Biochemist: The target is a DUF6457 domain-containing protein from Corynebacterium: MGDFEKWLREASEAVGVDYEVLEPRINDLLDLTKHVAHGPSRPAAPLTAFLVGVSAGKASGSNEEMSAKALESIKSLVSIIEEKYPAAEE

The starting antibody Fv, with heavy (HC) and light (LC) chains each numbered sequentially, is: VH: QVQLLESGGGLVQPGGSLRLSCAASGFTFSDYAMSWVRQAPGKGLEWVSGIQVYGGTTYYADSVKGRFTISRDNSKNTLYLQMNSLRAEDTAVYYCARNRYFSSSFTELAYWGQGTLVTVSS VL: QSVLTQPPSASGTPGQRVTISCSGSSSNTRLDIESWYQQLPGTAPKLLIYKNNKRASGVPDRFSGSKSGTSASLAISGLQSEDEADYYCSARDVNTNVAVFGGGTKLTVL

The two are predicted to dock like this:
Amino acid sequence: MGDFEKWLREASEAVGVDYEVLEPRINDLLDLTKHVAHGPSRPAAPLTAFLVGVSAGKASGSNEEMSAKALESIKSLVSIIEEKYPAAEE
Amino acid sequence: QVQLLESGGGLVQPGGSLRLSCAASGFTFSDYAMSWVRQAPGKGLEWVSGIQVYGGTTYYADSVKGRFTISRDNSKNTLYLQMNSLRAEDTAVYYCARNRYFSSSFTELAYWGQGTLVTVSS
Amino acid sequence: QSVLTQPPSASGTPGQRVTISCSGSSSNTRLDIESWYQQLPGTAPKLLIYKNNKRASGVPDRFSGSKSGTSASLAISGLQSEDEADYYCSARDVNTNVAVFGGGTKLTVL
């Protein structure tokens, strides 16, 4: 278990959120931060991730349901960013 | 001018092993998630395995889990698939595929090689 | 057998609009159908649609994607003879992030 995962497990415990909510979304959140940093602004990336977390927390139910809500929110935000800040890549 | 070139396919007996390679050029290899996708003759597509950018985390279809190992060497711009305990149902063309820019979803395979044929037969 | 169901074939005449469906089981809500691929005979697949309804680079706007619940649809308007190909949907399991393809639909242009 690398330092990255070890920290995230410790942080999850400290704030009282099961790591299993975060784990399936780690790469989706990293994608979102890249989109925000290259679109709207780099400082907005952690703030946007906070909004995703709050939205997921409002979902009633299992860890699976909260994690799925986070994915839904991430996809919606990436879609908005790509529309308003189209990338020049391929 | 993204290019992906698979190699290492061939004829192998059941129970045997092969290692596939995918040489990549025209992009910063280390920035992209990658996958192997196979297609048996006359059949549809089957996603086999993927590897993420961060942490090098690997993912496998249930049909190959425990037998196949995906890996990458960023210094050589090469993706690998080590295939062990091969079975007749592993016979397929194997494609190397690269994700879209800023995407970790293995459904977003934007660039594909031309494939390499693996035949598993007695 | 694929966990994503597509009709095995579809057909249309030039200029028509054709839709190809893709559905997961209502009992397996973990599959998120996101993408569509075109495979011309003898060639590698080509990404057409990603994130439900976004066209990949160079894909004409007569190709469009949509999703409702556990079902997704690819629409091809203004059908052309070069659209004759196999079409695949692709989903990911939202918990494990492994990908799956649908069984494929062979589109014939009459």

Structural biologist: The structures and binding effects are all predictions from modelled interfaces, not measurements.

Biochemist: What happens to binding in the HC Y54W variant?

Structural biologist: It is predicted to go down. In CDR-H2, the tyrosine rests against target F4 and L30, while the bulkier tryptophan keeps only F4. LC N97 also loses its hydrogen bond to target R25, and either loss may contribute. The starting sequence remains the working design.

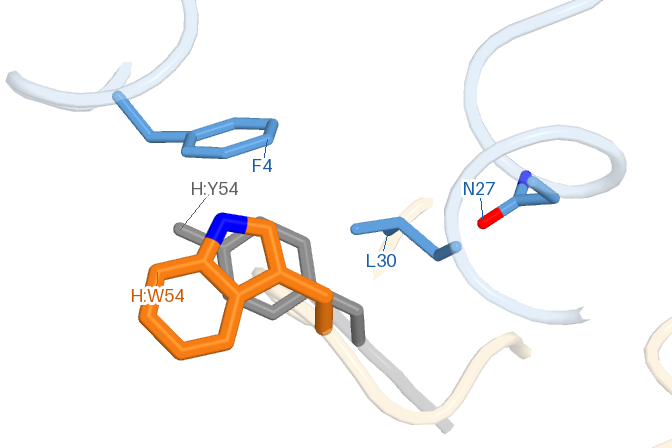
HC Y54W beside target F4, N27 and L30, with the old side chain gray, the new one orange and target residues blue. Only one of the repeated predictions is pictured each time, with dashes for its possible hydrogen bonds; the text follows the consensus of the predictions, so the two can differ.

Biochemist: Were the binder to carry LC N95Q, how would it fare?

Structural biologist: It is expected to match the working design, so it isn't kept. The longer amide in CDR-L3 still touches target E64 but loses the hydrogen bond to it. New contacts elsewhere, HC Y32 with target E89 and LC S57 with target E90, may compensate.

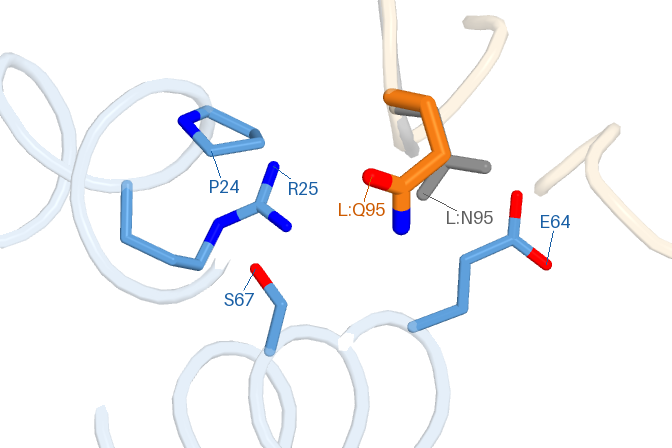
LC N95Q with target P24, R25, E64 and S67.

Biochemist: I need a binder at least as good as the working design. Does HC D31N/Q52L clear that bar?

Structural biologist: Yes, it is predicted to surpass it, and both substitutions carry forward. HC position 31, in CDR-H1, has no stable contact either way. In CDR-H2, leucine only grazes target N27, where glutamine sits snugly. Farther off, LC N52 gains a hydrogen bond to target K75 and LC K67 a salt bridge to target E72, though LC D32 also nears that acid. The benefit may be indirect, and neither substitution can claim it alone.

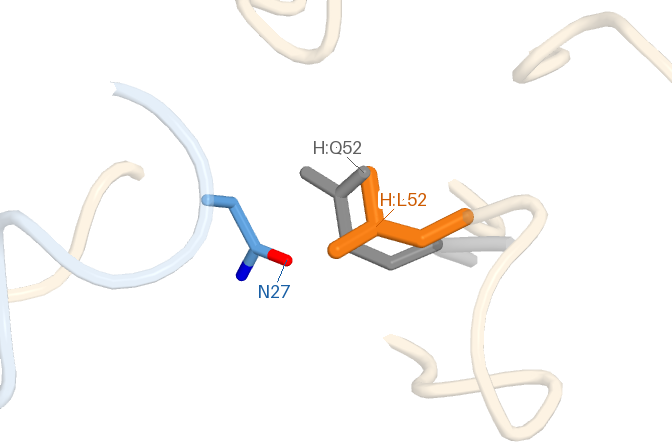
HC Q52L with target N27.

Biochemist: What happens to binding with HC R100G/LC E34R?

Structural biologist: Predicted binding drops sharply. HC R100 in CDR-H3 forms salt bridges with target E82 and E90, and LC E34 in CDR-L1 pairs with target K75. The variant can't be placed reliably on the target. Removing one charge and reversing another plausibly spoils these pairings, but the effects can't be separated.

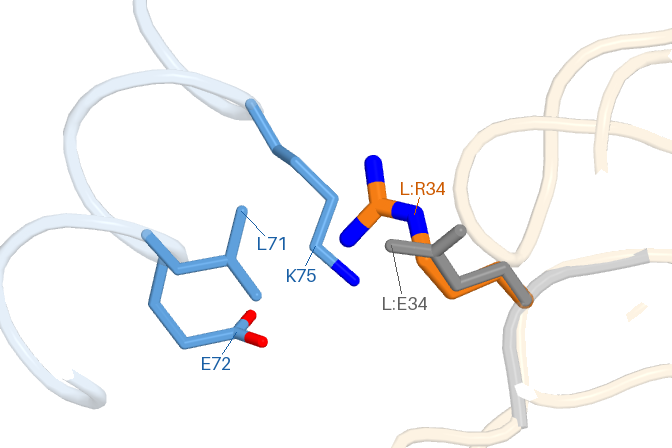
LC E34R, overlaid on the earlier design's pose, with target L71, E72 and K75.

Biochemist: How would LC N95Q/N97K fare against the working design?

Structural biologist: Far worse, by prediction. In CDR-L3, LC N97 hydrogen-bonds to target R25 and the backbone of P24. Lysine trades those bonds for a salt bridge to target E23, and LC V94 loses its backbone bond to target R25. LC position 95 makes only glancing contact either way. Since LC N95Q alone is neutral in the earlier background, suspicion falls on the lysine.

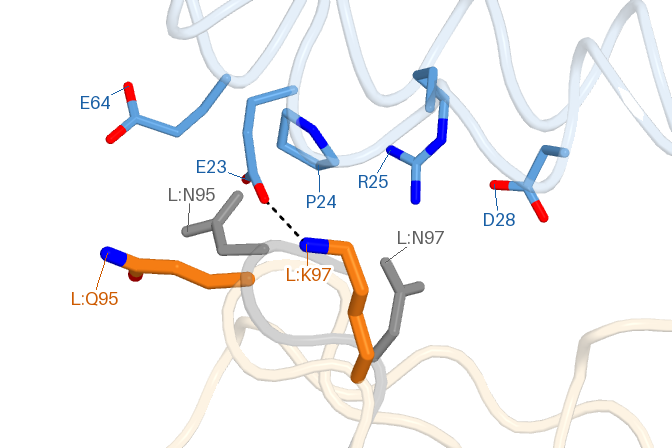
LC N95Q/N97K with target E23, P24, R25, D28 and E64.

Biochemist: Does LC N95Y at least match the working design?

Structural biologist: No, it is predicted to fall short. Asparagine only brushes target E23, P24 and E64, whereas tyrosine lies against P24 and E64 and hydrogen-bonds to the E64 backbone. These added contacts don't explain the decline.

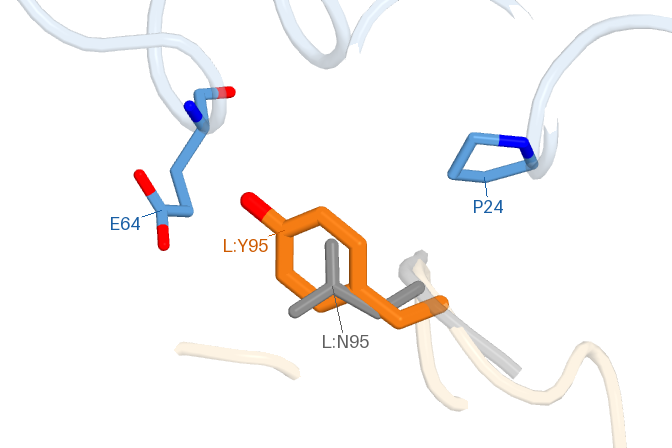
LC N95Y with target P24 and E64.

Biochemist: What does LC V94Y do to binding?

Structural biologist: It is expected to stay put. This CDR-L3 residue holds target R25 through its backbone, a bond tyrosine preserves while settling against target A68 and L71. LC R30 gains contact with target E64, but HC Y54 leaves target F4. The ring seems to fit without net benefit, so valine stays.

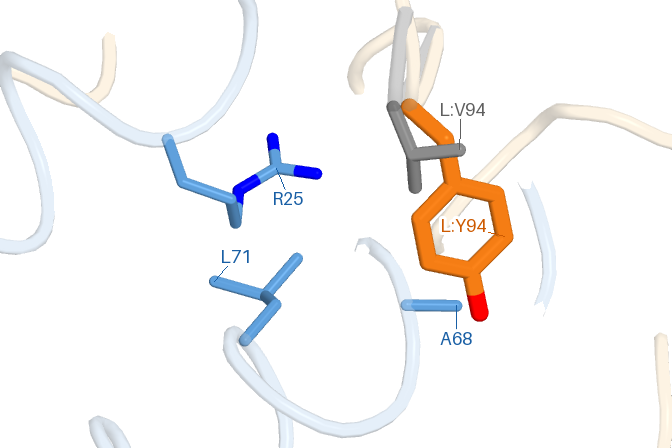
LC V94Y with target R25, A68 and L71.

Biochemist: Were the binder to carry LC R92L, how would it compare?

Structural biologist: It is predicted to be far worse. The CDR-L3 arginine forms a salt bridge with target D28 and leans on L71, despite the nearby positive charge of target R25. With leucine, no dependable binding arrangement emerges. A shorter, uncharged side chain can't pair with an acid, so arginine's charge and reach probably matter.

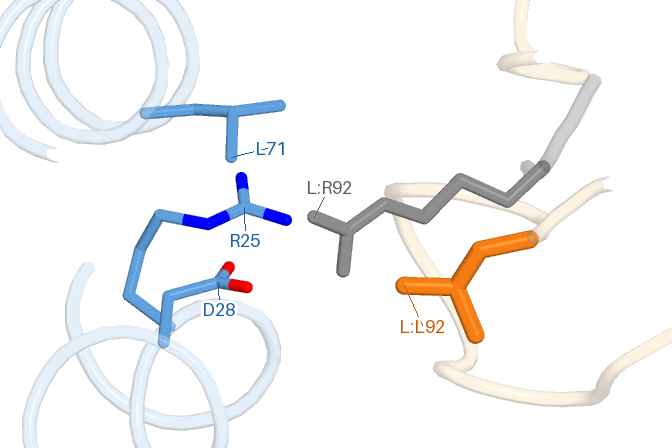
LC R92L with target R25, D28 and L71.

Biochemist: Is LC V94E at least as good as the working design?

Structural biologist: No, its computed binding falls far short. Glutamate keeps the backbone bond to target R25, touches L71 and forms a salt bridge with K75, but LC E34 loses its own bridge to that lysine. HC Y54 shifts from target F4 to K34, and new links from HC Y59 to target N27 and LC K51 to target E82 bring no rescue. The added acid may compete for an already paired lysine.

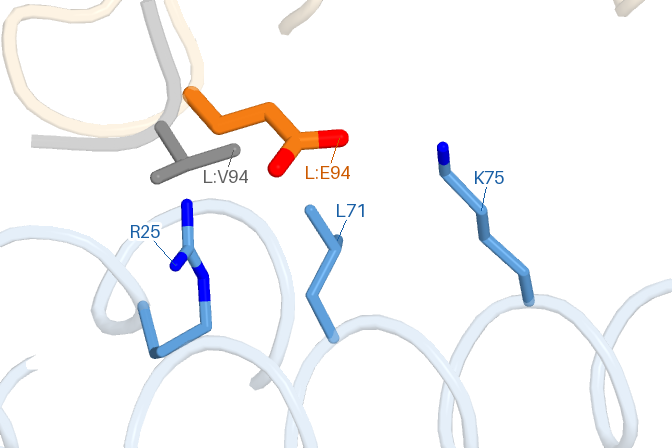
LC V94E with target R25, L71 and K75.

Biochemist: What happens to binding in the LC K51R variant?

Structural biologist: It is predicted to go up, and this becomes the working design. Like lysine, the CDR-L2 arginine lies against target K75 and V78, but it adds a hydrogen bond to S79 and a salt bridge to E82. Its longer reach and broad guanidinium group seem to suit this helical surface, even though HC Y54 loses touch with target F4.

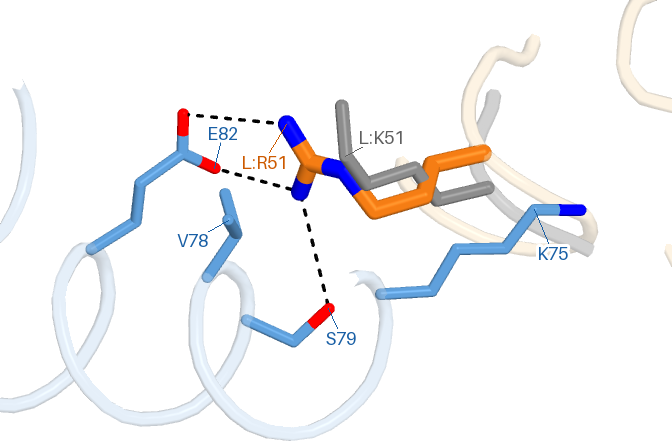
LC K51R with target K75, V78, S79 and E82.

Biochemist: How would the binder fare with LC K54R?

Structural biologist: On par, in the predictions. This CDR-L2 position exchanges contact with target S79 for a salt bridge to target E83. The trade appears even, and lysine stays.

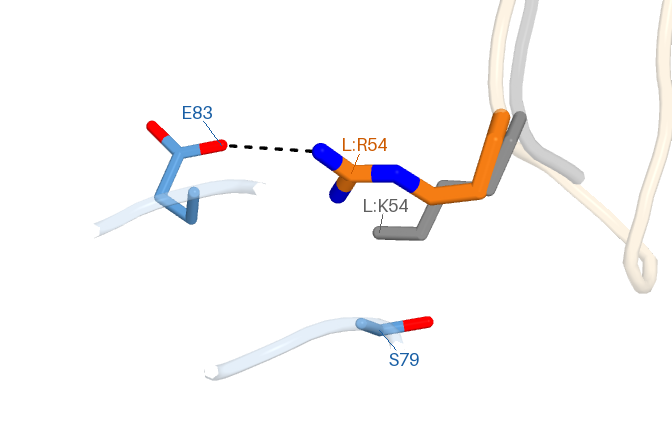
LC K54R with target S79 and E83.

Biochemist: Does HC V53S clear the bar set by the working design?

Structural biologist: Yes, it is predicted to match it, though it isn't adopted. The CDR-H2 valine has no lasting target contact, and serine only skims target K34, while HC L52 loses its contact with target N27. Neither valine nor serine seems to contribute much here.

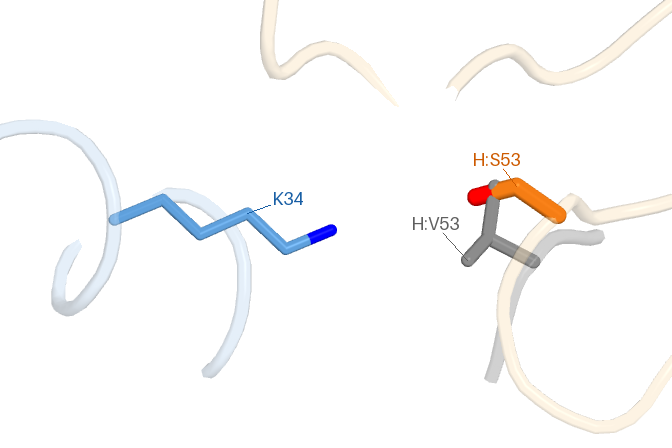
HC V53S with target K34.

Biochemist: What happens if HC Y54W goes into the current working design?

Structural biologist: Predicted binding stays put. Tyrosine now touches target L30 and K34 and hydrogen-bonds to K34, while tryptophan retains only L30. The contacts don't show why that loss is tolerated at this step. Tryptophan helps in neither background, and tyrosine remains.

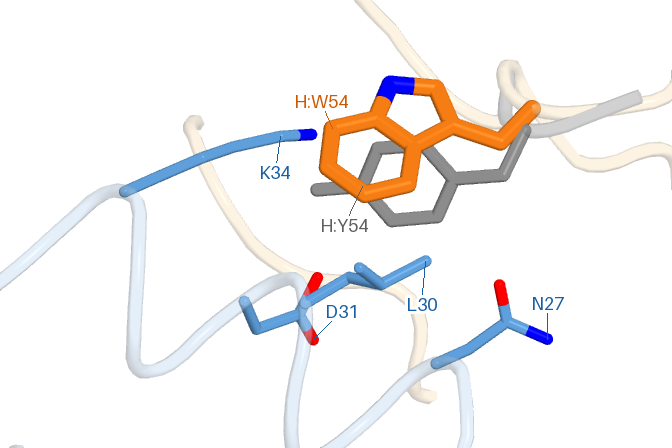
HC Y54W with target N27, L30, D31 and K34.

Biochemist: Were the binder to carry HC F102Y, how would it do?

Structural biologist: About the same, by prediction. Either CDR-H3 ring nestles against target K34, H35 and H38, and tyrosine adds a hydrogen bond to H38. That bond may only repay the cost of taking the hydroxyl out of water, and phenylalanine is retained.

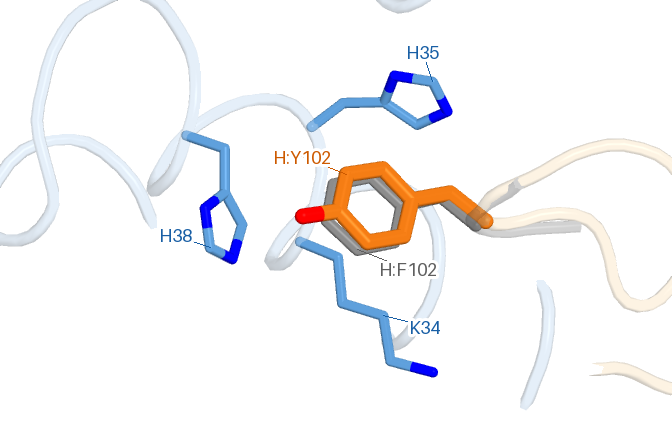
HC F102Y with target K34, H35 and H38.

Biochemist: Does HC Y101R measure up to the working design?

Structural biologist: Yes, it is expected to equal it, without replacing it. The CDR-H3 tyrosine rests on target E90, in a loop, whereas arginine lightly brushes target H35, H38, A87, A88 and E89. No salt bridge forms, which suggests that nearby acids alone don't make a positive charge useful.

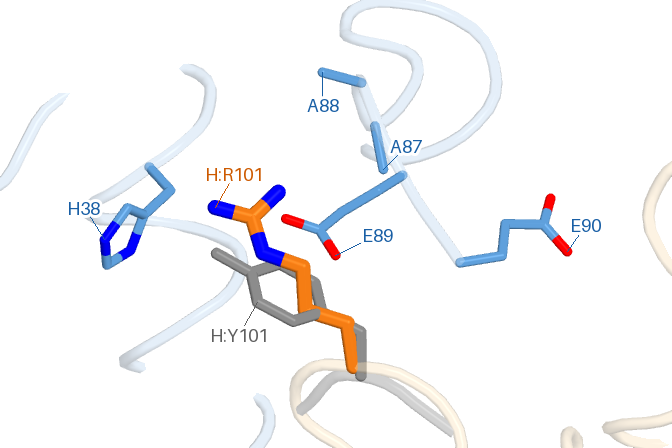
HC Y101R with target H38, A87, A88, E89 and E90.

Biochemist: What happens to binding with HC S104Y/LC N52Y?

Structural biologist: It is predicted to fall steeply. HC S104 in CDR-H3 hydrogen-bonds to target D31 through both backbone and side chain, and LC N52 in CDR-L2 bonds to target K75. The variant yields no trustworthy complex. Large rings may not fit where these small polar residues sit, but either substitution could be responsible.

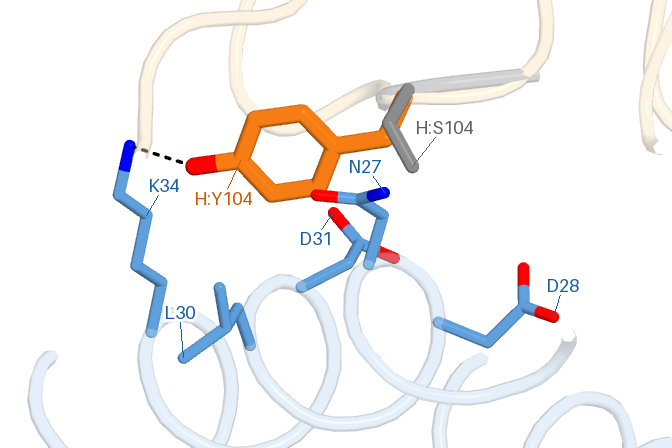
HC S104Y with target N27, D28, L30, D31 and K34.

Biochemist: How would LC Y50F fare relative to the working design?

Structural biologist: It is modelled as on par. This framework tyrosine hydrogen-bonds to target E82, which phenylalanine, lacking the hydroxyl, hardly reaches. The bond seems dispensable, perhaps because LC R51 also engages that acid. Tyrosine stays.

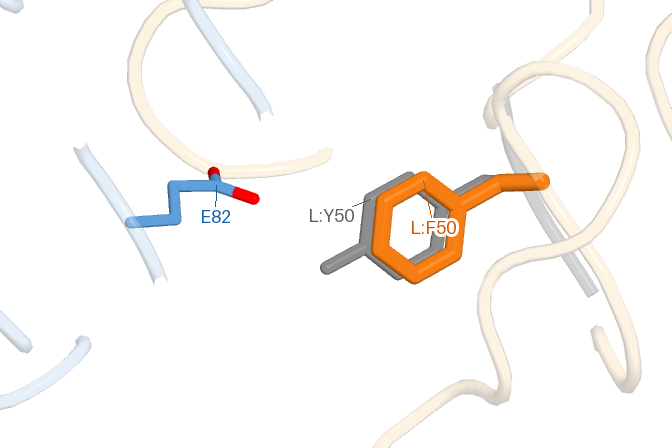
LC Y50F with target E82.

Biochemist: I still need at least a match for the working design. Does HC G55Q provide one?

Structural biologist: Yes, it is predicted to surpass it, and it is kept. Glycine at this CDR-H2 position has no persistent contact, whereas glutamine reaches target F4. Neighboring HC Y54 also settles against target D31, hydrogen-bonding to its side chain and backbone. The gain may come both from covering the phenyl ring and from seating the tyrosine better.

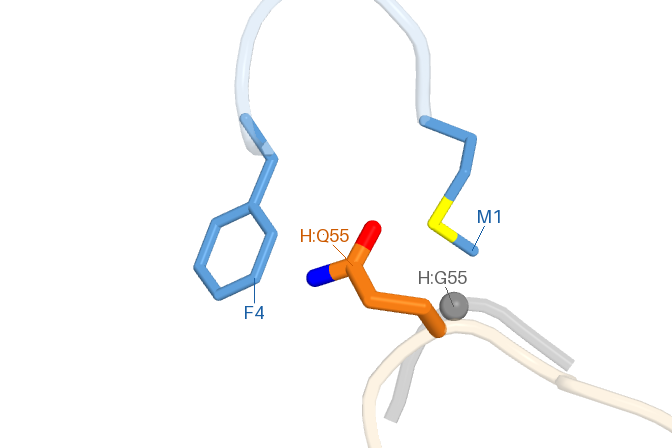
HC G55Q with target M1 and F4.

Biochemist: Which design comes out best overall?

Structural biologist: The one carrying HC D31N/Q52L/G55Q and LC K51R. It is predicted to bind far better than the start, with a confidently modelled interface: VH: QVQLLESGGGLVQPGGSLRLSCAASGFTFSNYAMSWVRQAPGKGLEWVSGILVYQGTTYYADSVKGRFTISRDNSKNTLYLQMNSLRAEDTAVYYCARNRYFSSSFTELAYWGQGTLVTVSS VL: QSVLTQPPSASGTPGQRVTISCSGSSSNTRLDIESWYQQLPGTAPKLLIYRNNKRASGVPDRFSGSKSGTSASLAISGLQSEDEADYYCSARDVNTNVAVFGGGTKLTVL

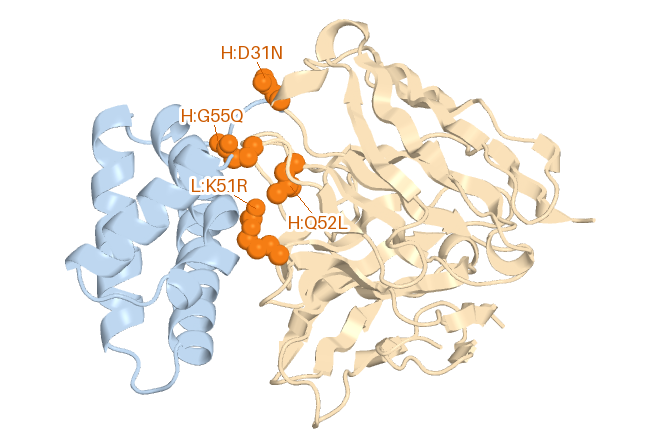
The final complex, with the target pale blue, the binder pale orange and side chains that differ from the start as orange spheres.

Biochemist: So what does this target want from a binder?

Structural biologist: The predictions favor matched charges along its helices: arginine at LC 92 for target D28, arginines at LC 51 and HC 100 for target E82, and acids at LC 32 and 34 for target K75. The evidence is cleanest for LC 92 and 51, where single substitutions isolate the effect.

They also favor small hydrogen-bonding residues, with HC S104 at target D31, LC N52 at target K75 and LC N97 at target P24 and R25, though these are only altered in paired substitutions. Aromatic rings cover the helical surface, tyrosine at HC 54 near target L30 and D31, and phenylalanine or tyrosine at HC 102 near target H35 and H38. Glutamine at HC 55 extends that coverage to target F4.

The predictions argue against stripping or reversing the paired charges, adding an acid at LC 94, putting tyrosine at LC 95 and, more tentatively, enlarging the small polar residues. An extra hydrogen bond or salt bridge often brings no predicted gain, so the better prospect is a substitution that adds contact while leaving the central pairings intact.